User: What is the target, and where does the binder sit on it?

Reply: The target is a bacterial AB hydrolase-1 domain-containing protein. The site consists of an exposed strand, which pairs with the third strand of a 74-residue minibinder, and the surrounding helices and loops. All structures and binding outcomes here are computed, not measured.

User: Here is the target sequence: MAVHGWFSDRAAYAAMLPHVDRRGFTYVLPDLRGYGEARDIPGSYTTGEAGGDLLALADHLGWERFSLIGHSMGGAVVQRVVAAAPHRVRRLVGVAPVPASGVPMEGEQWQLFADAPDRPENRRAIIDRTTGGRHPAAWLDLMVRHSLEHSDPKALRAWLDSWALEDFHEDIAGAQVPVRIVVGAHDPALTAEVMRQTWLRWYVNAELVELEYAGHYPADETPQELVRAVEDFITADE

And here is the starting binder: MQLRIKDEFVVIWFPVPINGKPVAITVIFIDAEVDLDDLRAFLNKIRRALGDDSEEMKQAIEDFLREVEEYNNQ

Modelled complex:
Amino acid sequence: MAVHGWFSDRAAYAAMLPHVDRRGFTYVLPDLRGYGEARDIPGSYTTGEAGGDLLALADHLGWERFSLIGHSMGGAVVQRVVAAAPHRVRRLVGVAPVPASGVPMEGEQWQLFADAPDRPENRRAIIDRTTGGRHPAAWLDLMVRHSLEHSDPKALRAWLDSWALEDFHEDIAGAQVPVRIVVGAHDPALTAEVMRQTWLRWYVNAELVELEYAGHYPADETPQELVRAVEDFITADE
Amino acid sequence: MQLRIKDEFVVIWFPVPINGKPVAITVIFIDAEVDLDDLRAFLNKIRRALGDDSEEMKQAIEDFLREVEEYNNQ
Repeated sequence: MAVHGWFSDRAAYAAMLPHVDRRGFTYVLPDLRGYGEARDIPGSYTTGEAGGDLLALADHLGWERFSLIGHSMGGAVVQRVVAAAPHRVRRLVGVAPVPASGVPMEGEQWQLFADAPDRPENRRAIIDRTTGGRHPAAWLDLMVRHSLEHSDPKALRAWLDSWALEDFHEDIAGAQVPVRIVVGAHDPALTAEVMRQTWLRWYVNAELVELEYAGHYPADETPQELVRAVEDFITADE
Repeated sequence: MQLRIKDEFVVIWFPVPINGKPVAITVIFIDAEVDLDDLRAFLNKIRRALGDDSEEMKQAIEDFLREVEEYNNQ
């Protein structure tokens, strides 16, 4: 299952799909509550609720053990699955993933994020900063437009409180599930050092890969390199 | 439930039922070379989980399986 981030929906992985091994893998791309086709589905909009939704989805698929990919906020969501049902998780890939301890923000940085659900300029500024300011205006405009069209602002505001402020790392610390963390070298916030202090500290079988030419959105920025990093890890040993 | 062939994938769009209520929307991308008996069994499992015993949905599944078969024979 490939789980999207805070500003996305299932289309977060669209640029990656032409590069996947269609014979080796089945990709399942949920829209989380408040996003895409699930925009009008009510809920608490928490990473814990979404973890439960992924387990229900796996049950409907008949998947007793499955691999997880989580981008950003989706990285926190997939760890809720590990916390609730570690025996169900075969392998986990985090893509610029939010740690189980959250992302502490204060003052102007917090306000930038807290207002972003209702402010296109705030979404744009966050996307631009988290990709190292390396993308043209047209690329940023497409990312912002998609985000606005495929999300409920009220859901996003509630989601922020969950992925940024909740700390559940004690529920996953010492987990044996194999983990690969993929970070973009141009992500100034979710850096390799952040991953060493969080994911790599808590998961016993964790490794780190850094993508030289990506920031916070490797699936859009370097889709082919991301597919390689994912599929080499979740390989057909299953 | 929506059933399509798109970009060399069999695309299945369906709501995820929890306690008989839809709670999430999911898109599955699978190879169009999928085994038709496995696909039939899966689509009927989802139809039953959604509580849809209509002859219209049963026929829509069979129509789609014919479309997948025709695509695989191109």

What does F29D do?

Reply: F29D is predicted to weaken binding. The binder's F29, on the third strand, lies against target L17 and L29 and forms a backbone hydrogen bond with target Y27. With aspartate, the binder cannot be placed reliably, probably because a charge is poorly suited to these leucines. The starting design remains the current lead.

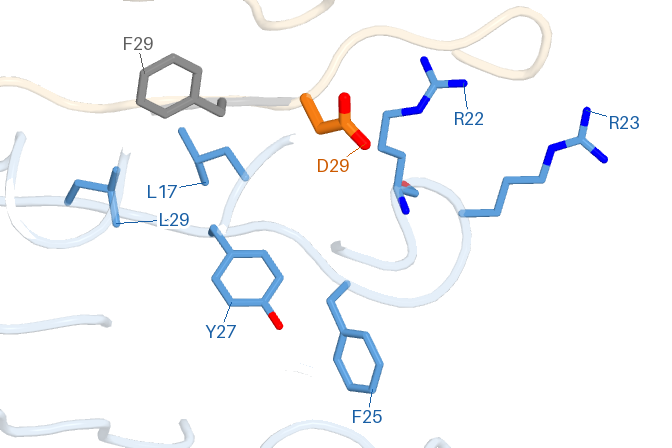
F29D is overlaid on the earlier design's pose near target L17, Y27 and L29, with the old side chain gray, the new one orange and target residues blue. Each close-up shows one of several predicted models, with close polar atoms joined by dashes; the discussion ignores those that don't recur across predictions.

User: What about V23T?

Reply: Computed binding goes down with V23T, so it is set aside. Valine, early in the third strand, contacts target R33. Threonine has a similar shape but replaces a methyl with a hydroxyl, which may be costly to shield from water. The variant's placement is too uncertain to confirm this.

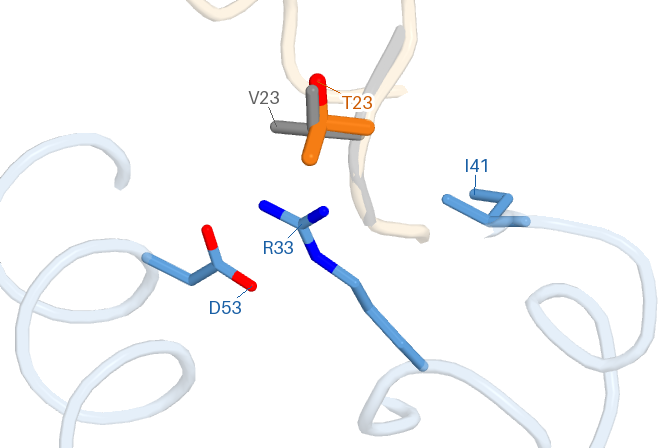
V23T is shown with target R33, I41 and D53.

User: How does W13K fare?

Reply: W13K is predicted to strengthen binding and becomes the current lead. Tryptophan on the binder's second strand rests against target E37. Lysine keeps that contact and adds a salt bridge, which plausibly outweighs the repulsion from nearby target R10. Elsewhere, binder A49 comes into contact with target H60.

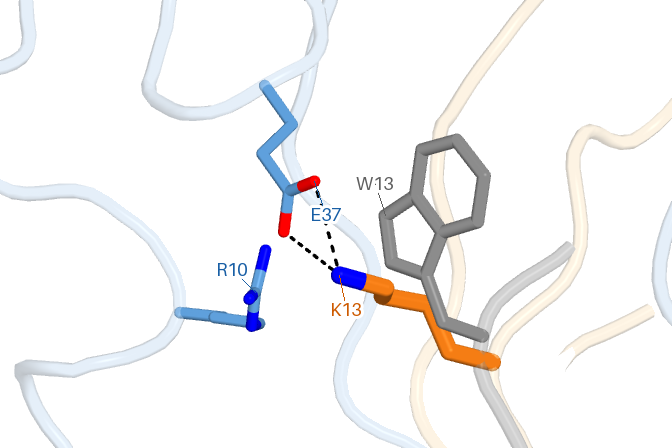
W13K is shown with target R10 and E37.

User: With K13 in place, what does T26V do?

Reply: T26V brings a predicted loss and is dropped. The binder's T26 sits midway along the third strand, against target L57. Valine might seem a natural partner for leucine, yet the variant has no dependable binding arrangement. Since the two side chains are similar in shape, the threonine hydroxyl may matter.

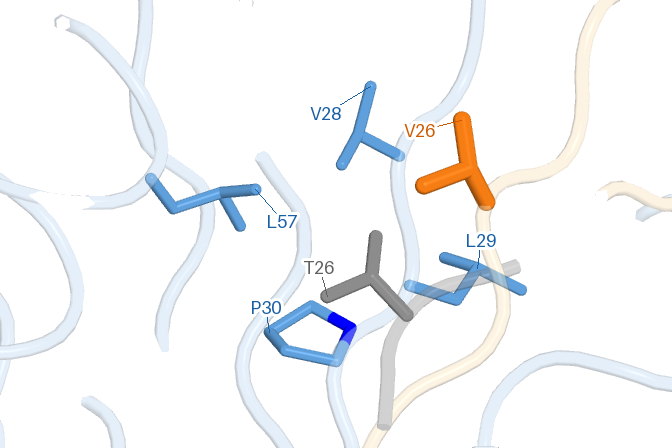
T26V is overlaid on the earlier design's pose beside target V28, L29, P30 and L57.

User: And K13Y?

Reply: The K13Y variant is predicted to bind more weakly, so lysine stays. Tyrosine still touches target E37 and removes the like-charge pairing with target R10, but the salt bridge goes, as does the contact between binder I30 and target T26. Both aromatic residues trail lysine here, suggesting that complementing the glutamate's charge matters more than covering it.

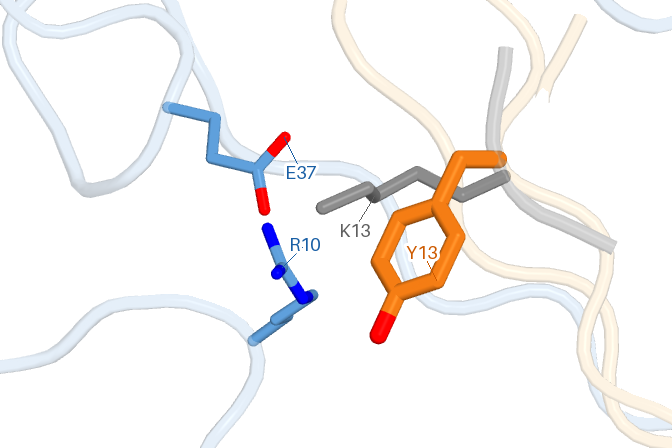
K13Y appears beside target R10 and E37.

User: What happens with I28V?

Reply: I28V gives a large predicted gain and joins K13 in the current lead. This third-strand side chain meets target V28 both before and after, while binder I30 loses its contact with target T26. Those contacts do not explain the gain. Possibly valine, one carbon smaller, lets the paired strands settle together more comfortably.

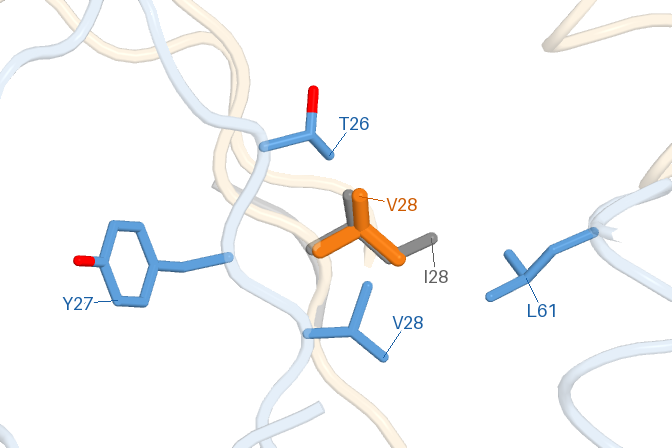
I28V is shown with target T26, Y27, V28 and L61.

User: What is the effect of I18A?

Reply: Computed binding falls sharply with I18A, and isoleucine is retained. From the second strand, I18 reaches A56 on a target helix, whereas alanine only grazes it. Because the target's side chain is so small, the binder probably has to supply the bulk for this hydrophobic contact.

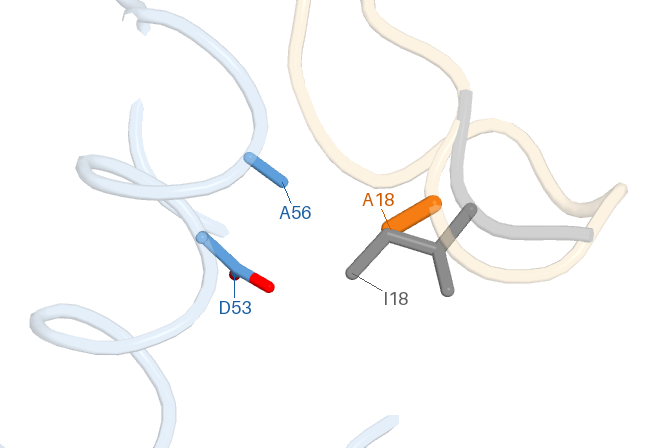
I18A is shown near target D53 and A56.

User: How about T26L?

Reply: T26L is predicted to destabilize the complex greatly and is not kept. In the current lead, binder T26 nestles against target P30 and L57. With leucine, as with valine, the binder's placement becomes uncertain. Both replacements remove the hydroxyl, consistent with a role for that group, and leucine may also crowd the site.

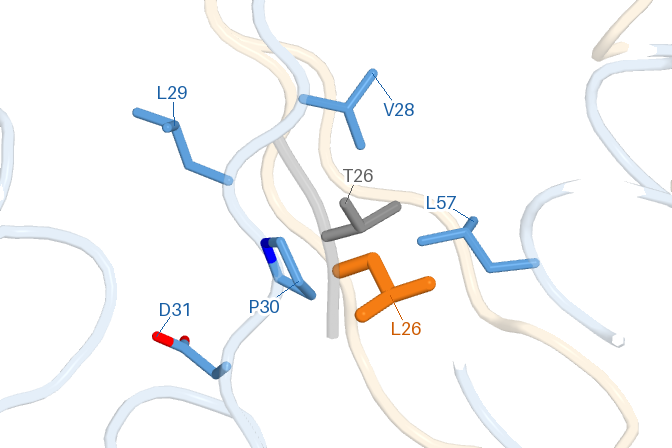
T26L appears with target V28, L29, P30, D31 and L57.

User: What does E33M do?

Reply: E33M causes a large predicted loss, so glutamate stays. The binder's E33 lies in a loop and forms a salt bridge with target R23. Uncharged methionine finds no lasting partner on the target. Binder I30 regains contact with target T26, but that apparently cannot replace the charge pair.

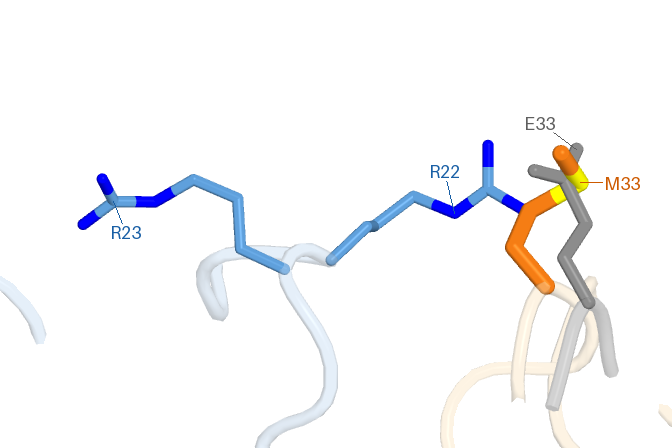
E33M is shown with target R22 and R23.

User: And D31W?

Reply: The D31W variant is predicted to bind far more weakly and is set aside. The binder's D31, on the third strand, touches target R22 and forms a salt bridge with it. Tryptophan lies against target R22 and R23 but offers neither an opposite charge. This arginine-bearing loop seems to favor an acidic partner over broader contact.

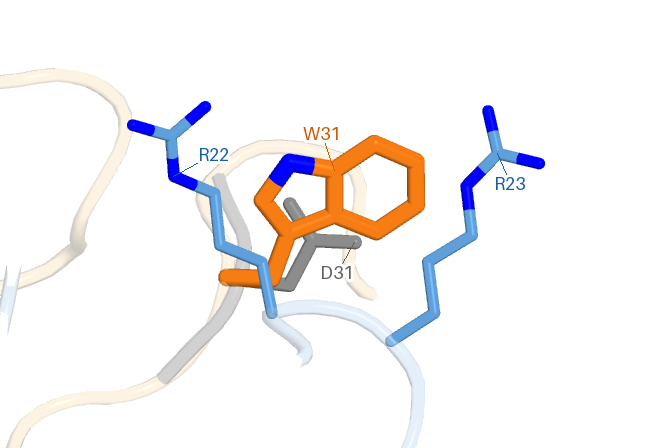
D31W appears beside target R22 and R23.

User: How does V27D compare?

Reply: V27D is predicted to stabilize the complex, and it is carried forward with K13 and V28. Valine on the third strand contacts target R10 and makes a backbone hydrogen bond with target L29. Aspartate preserves both and adds a salt bridge to R10, the likely source of the gain.

Other contacts shift too. Binder V16 meets target A56 and binder I25 meets target I41, while the backbones of binder P17 and V23 lose hydrogen bonds to target H60 and R33, respectively.

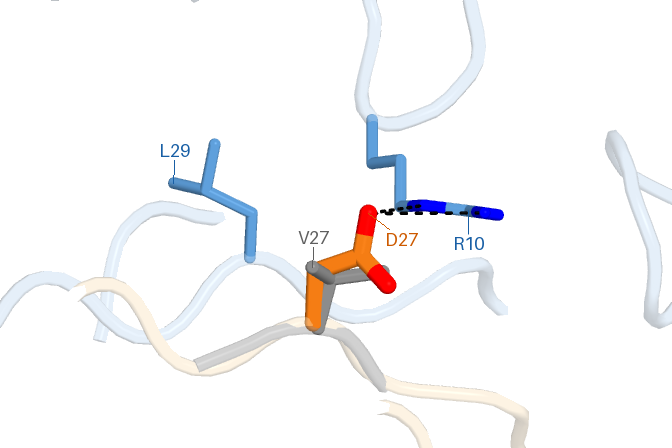
V27D is shown with target R10 and L29.

User: What about F29Y?

Reply: Computed binding is about the same with F29Y, so the current lead keeps phenylalanine. Tyrosine preserves the contacts with target L17 and L29 and the backbone hydrogen bond to target Y27. Its ring appears to do the same job, with no evident benefit from the hydroxyl.

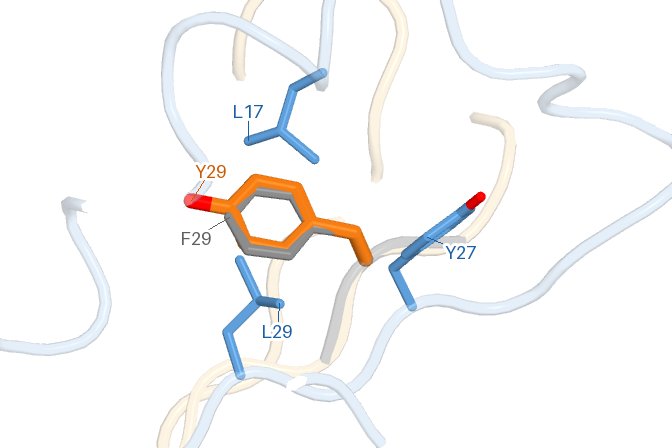
F29Y is shown among target L17, Y27 and L29.

User: What happens with I30H?

Reply: I30H is predicted to weaken binding severely and is dropped. Isoleucine on the third strand only brushes target T26, while histidine presses against it and forms a hydrogen bond. Binder E8 also gains a salt bridge to target R22, but binder F9 loses contact with target L17. That lost hydrophobic contact, or the cost of stripping water from histidine, may contribute, though the contacts do not clearly explain so large a drop.

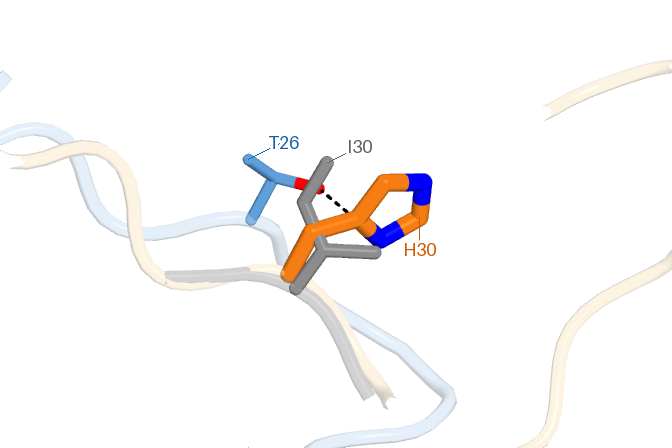
I30H appears next to target T26.

User: How does F29I fare?

Reply: F29I leaves predicted binding essentially unchanged, and the current lead stands. Isoleucine keeps the contacts with target L17 and L29, and it rests against target Y27 while retaining the backbone bond. Together with the aspartate and tyrosine variants, this suggests that the position needs hydrophobic bulk but not necessarily a ring.

Elsewhere, binder P17 regains its hydrogen bond to target H60, binder T26 forms one to the backbone of target L29, and binder I46 meets target L61. Binder V16 loses contact with target A56.

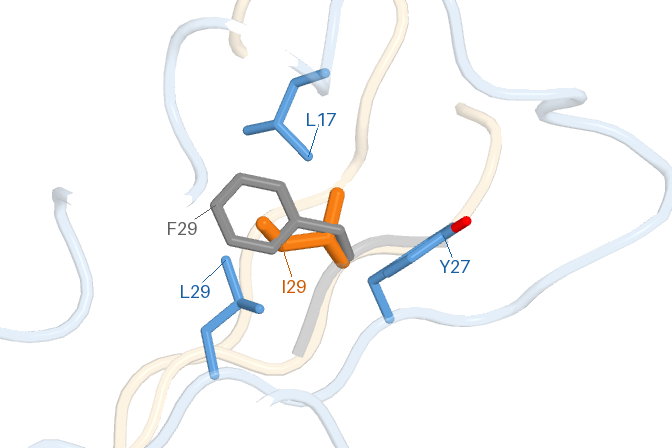
F29I is shown with target L17, Y27 and L29.

User: And P22I?

Reply: P22I makes no appreciable difference to computed binding and is not adopted. Proline, early in the third strand, scarcely reaches target I41. Isoleucine makes fuller contact, but binder I25 loses its own contact with that residue, so one may simply substitute for the other.

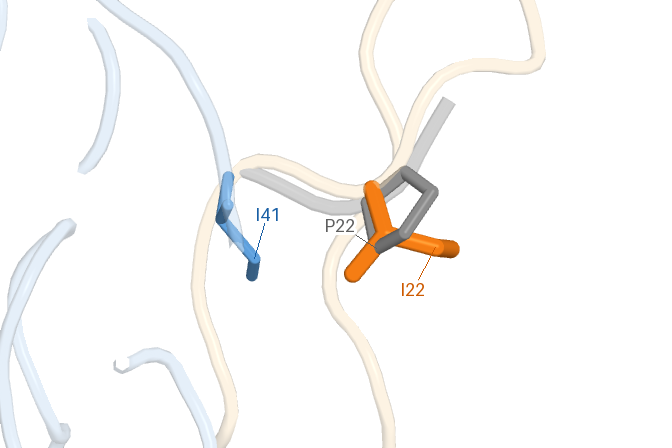
P22I appears beside target I41.

User: What does V28F do?

Reply: Computed binding goes down steeply with V28F, so valine stays. Phenylalanine keeps the contact with target V28 and extends to target L61. Valine outperforms both isoleucine and phenylalanine here, which suggests a tight space where extra bulk disturbs the fit even as it touches more of the target.

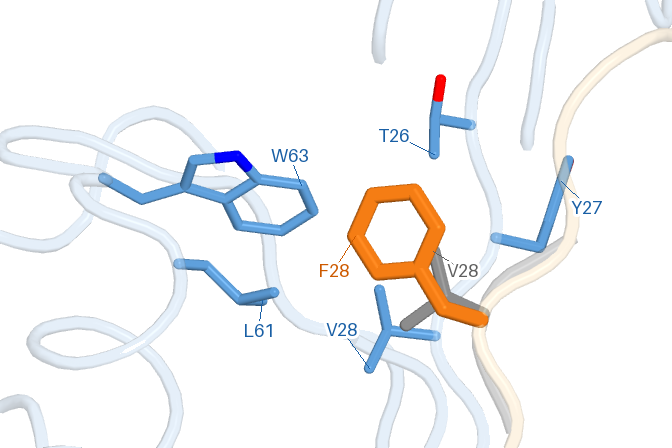
V28F is shown with target T26, Y27, V28, L61 and W63.

User: How about A24V?

Reply: The A24V variant is predicted to bind about as tightly as the current lead, which keeps alanine. This third-strand alanine makes only glancing contact with target D31, A38 and I41. Valine sits against target P30, D31, L32 and D53, while binder V16 gains contact with target H60 and binder I30 with target T26. The contacts leave it unclear why this brings no net benefit.

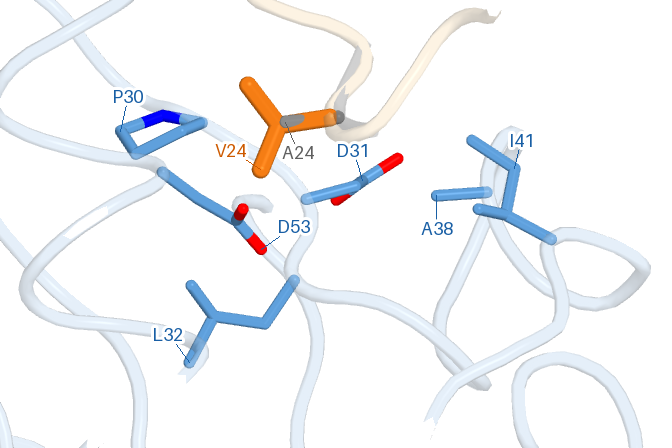
A24V appears among target P30, D31, L32, A38, I41 and D53.

User: Which design is best overall?

Reply: W13K/V27D/I28V is the best, and it is predicted to bind far more tightly than the start, with a confidently modelled interface.

Its sequence is: MQLRIKDEFVVIKFPVPINGKPVAITDVFIDAEVDLDDLRAFLNKIRRALGDDSEEMKQAIEDFLREVEEYNNQ

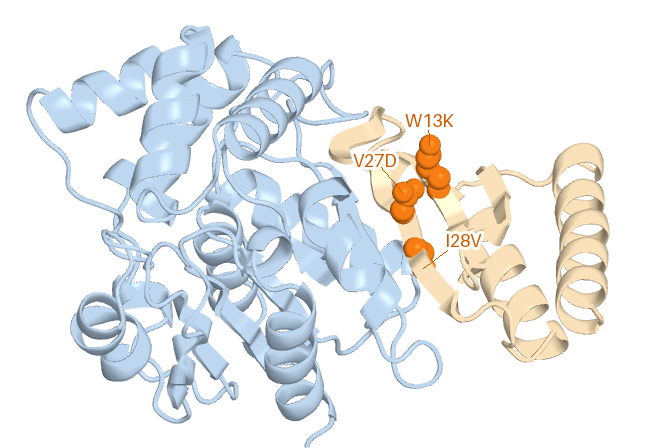
The whole final complex has the target in pale blue and the binder in pale orange, with the W13K/V27D/I28V side chains as orange spheres.

User: What does this target want from a binder?

Reply: The predictions favor a strand that extends the target's sheet, with binder I25, D27 and F29 making backbone hydrogen bonds to target D31, L29 and Y27, respectively.

Around that strand, they favor complementary charges: binder K13 for target E37, binder D27 for target R10, and binder D31 and E33 near target R22 and R23. The E33 salt bridge is not evident in the final model, but replacing that residue with methionine in an earlier lead carries a large predicted cost.

Hydrophobic side chains need the appropriate size. Binder position 28 favors compact valine, position 18 needs enough reach to meet target A56, and position 29 accepts phenylalanine, tyrosine or isoleucine. Binder F14, V16 and F42 cover the helical patch around target L57 and L61, though no variant tests them.

The predictions argue against aspartate at binder position 29, threonine at 23, histidine at 30, added bulk at 28, aromatics at 13 or 31, and replacing T26 with valine or leucine. Extra contact alone, as at positions 22 and 24, brings no predicted gain, so matching charge and size is the better guide.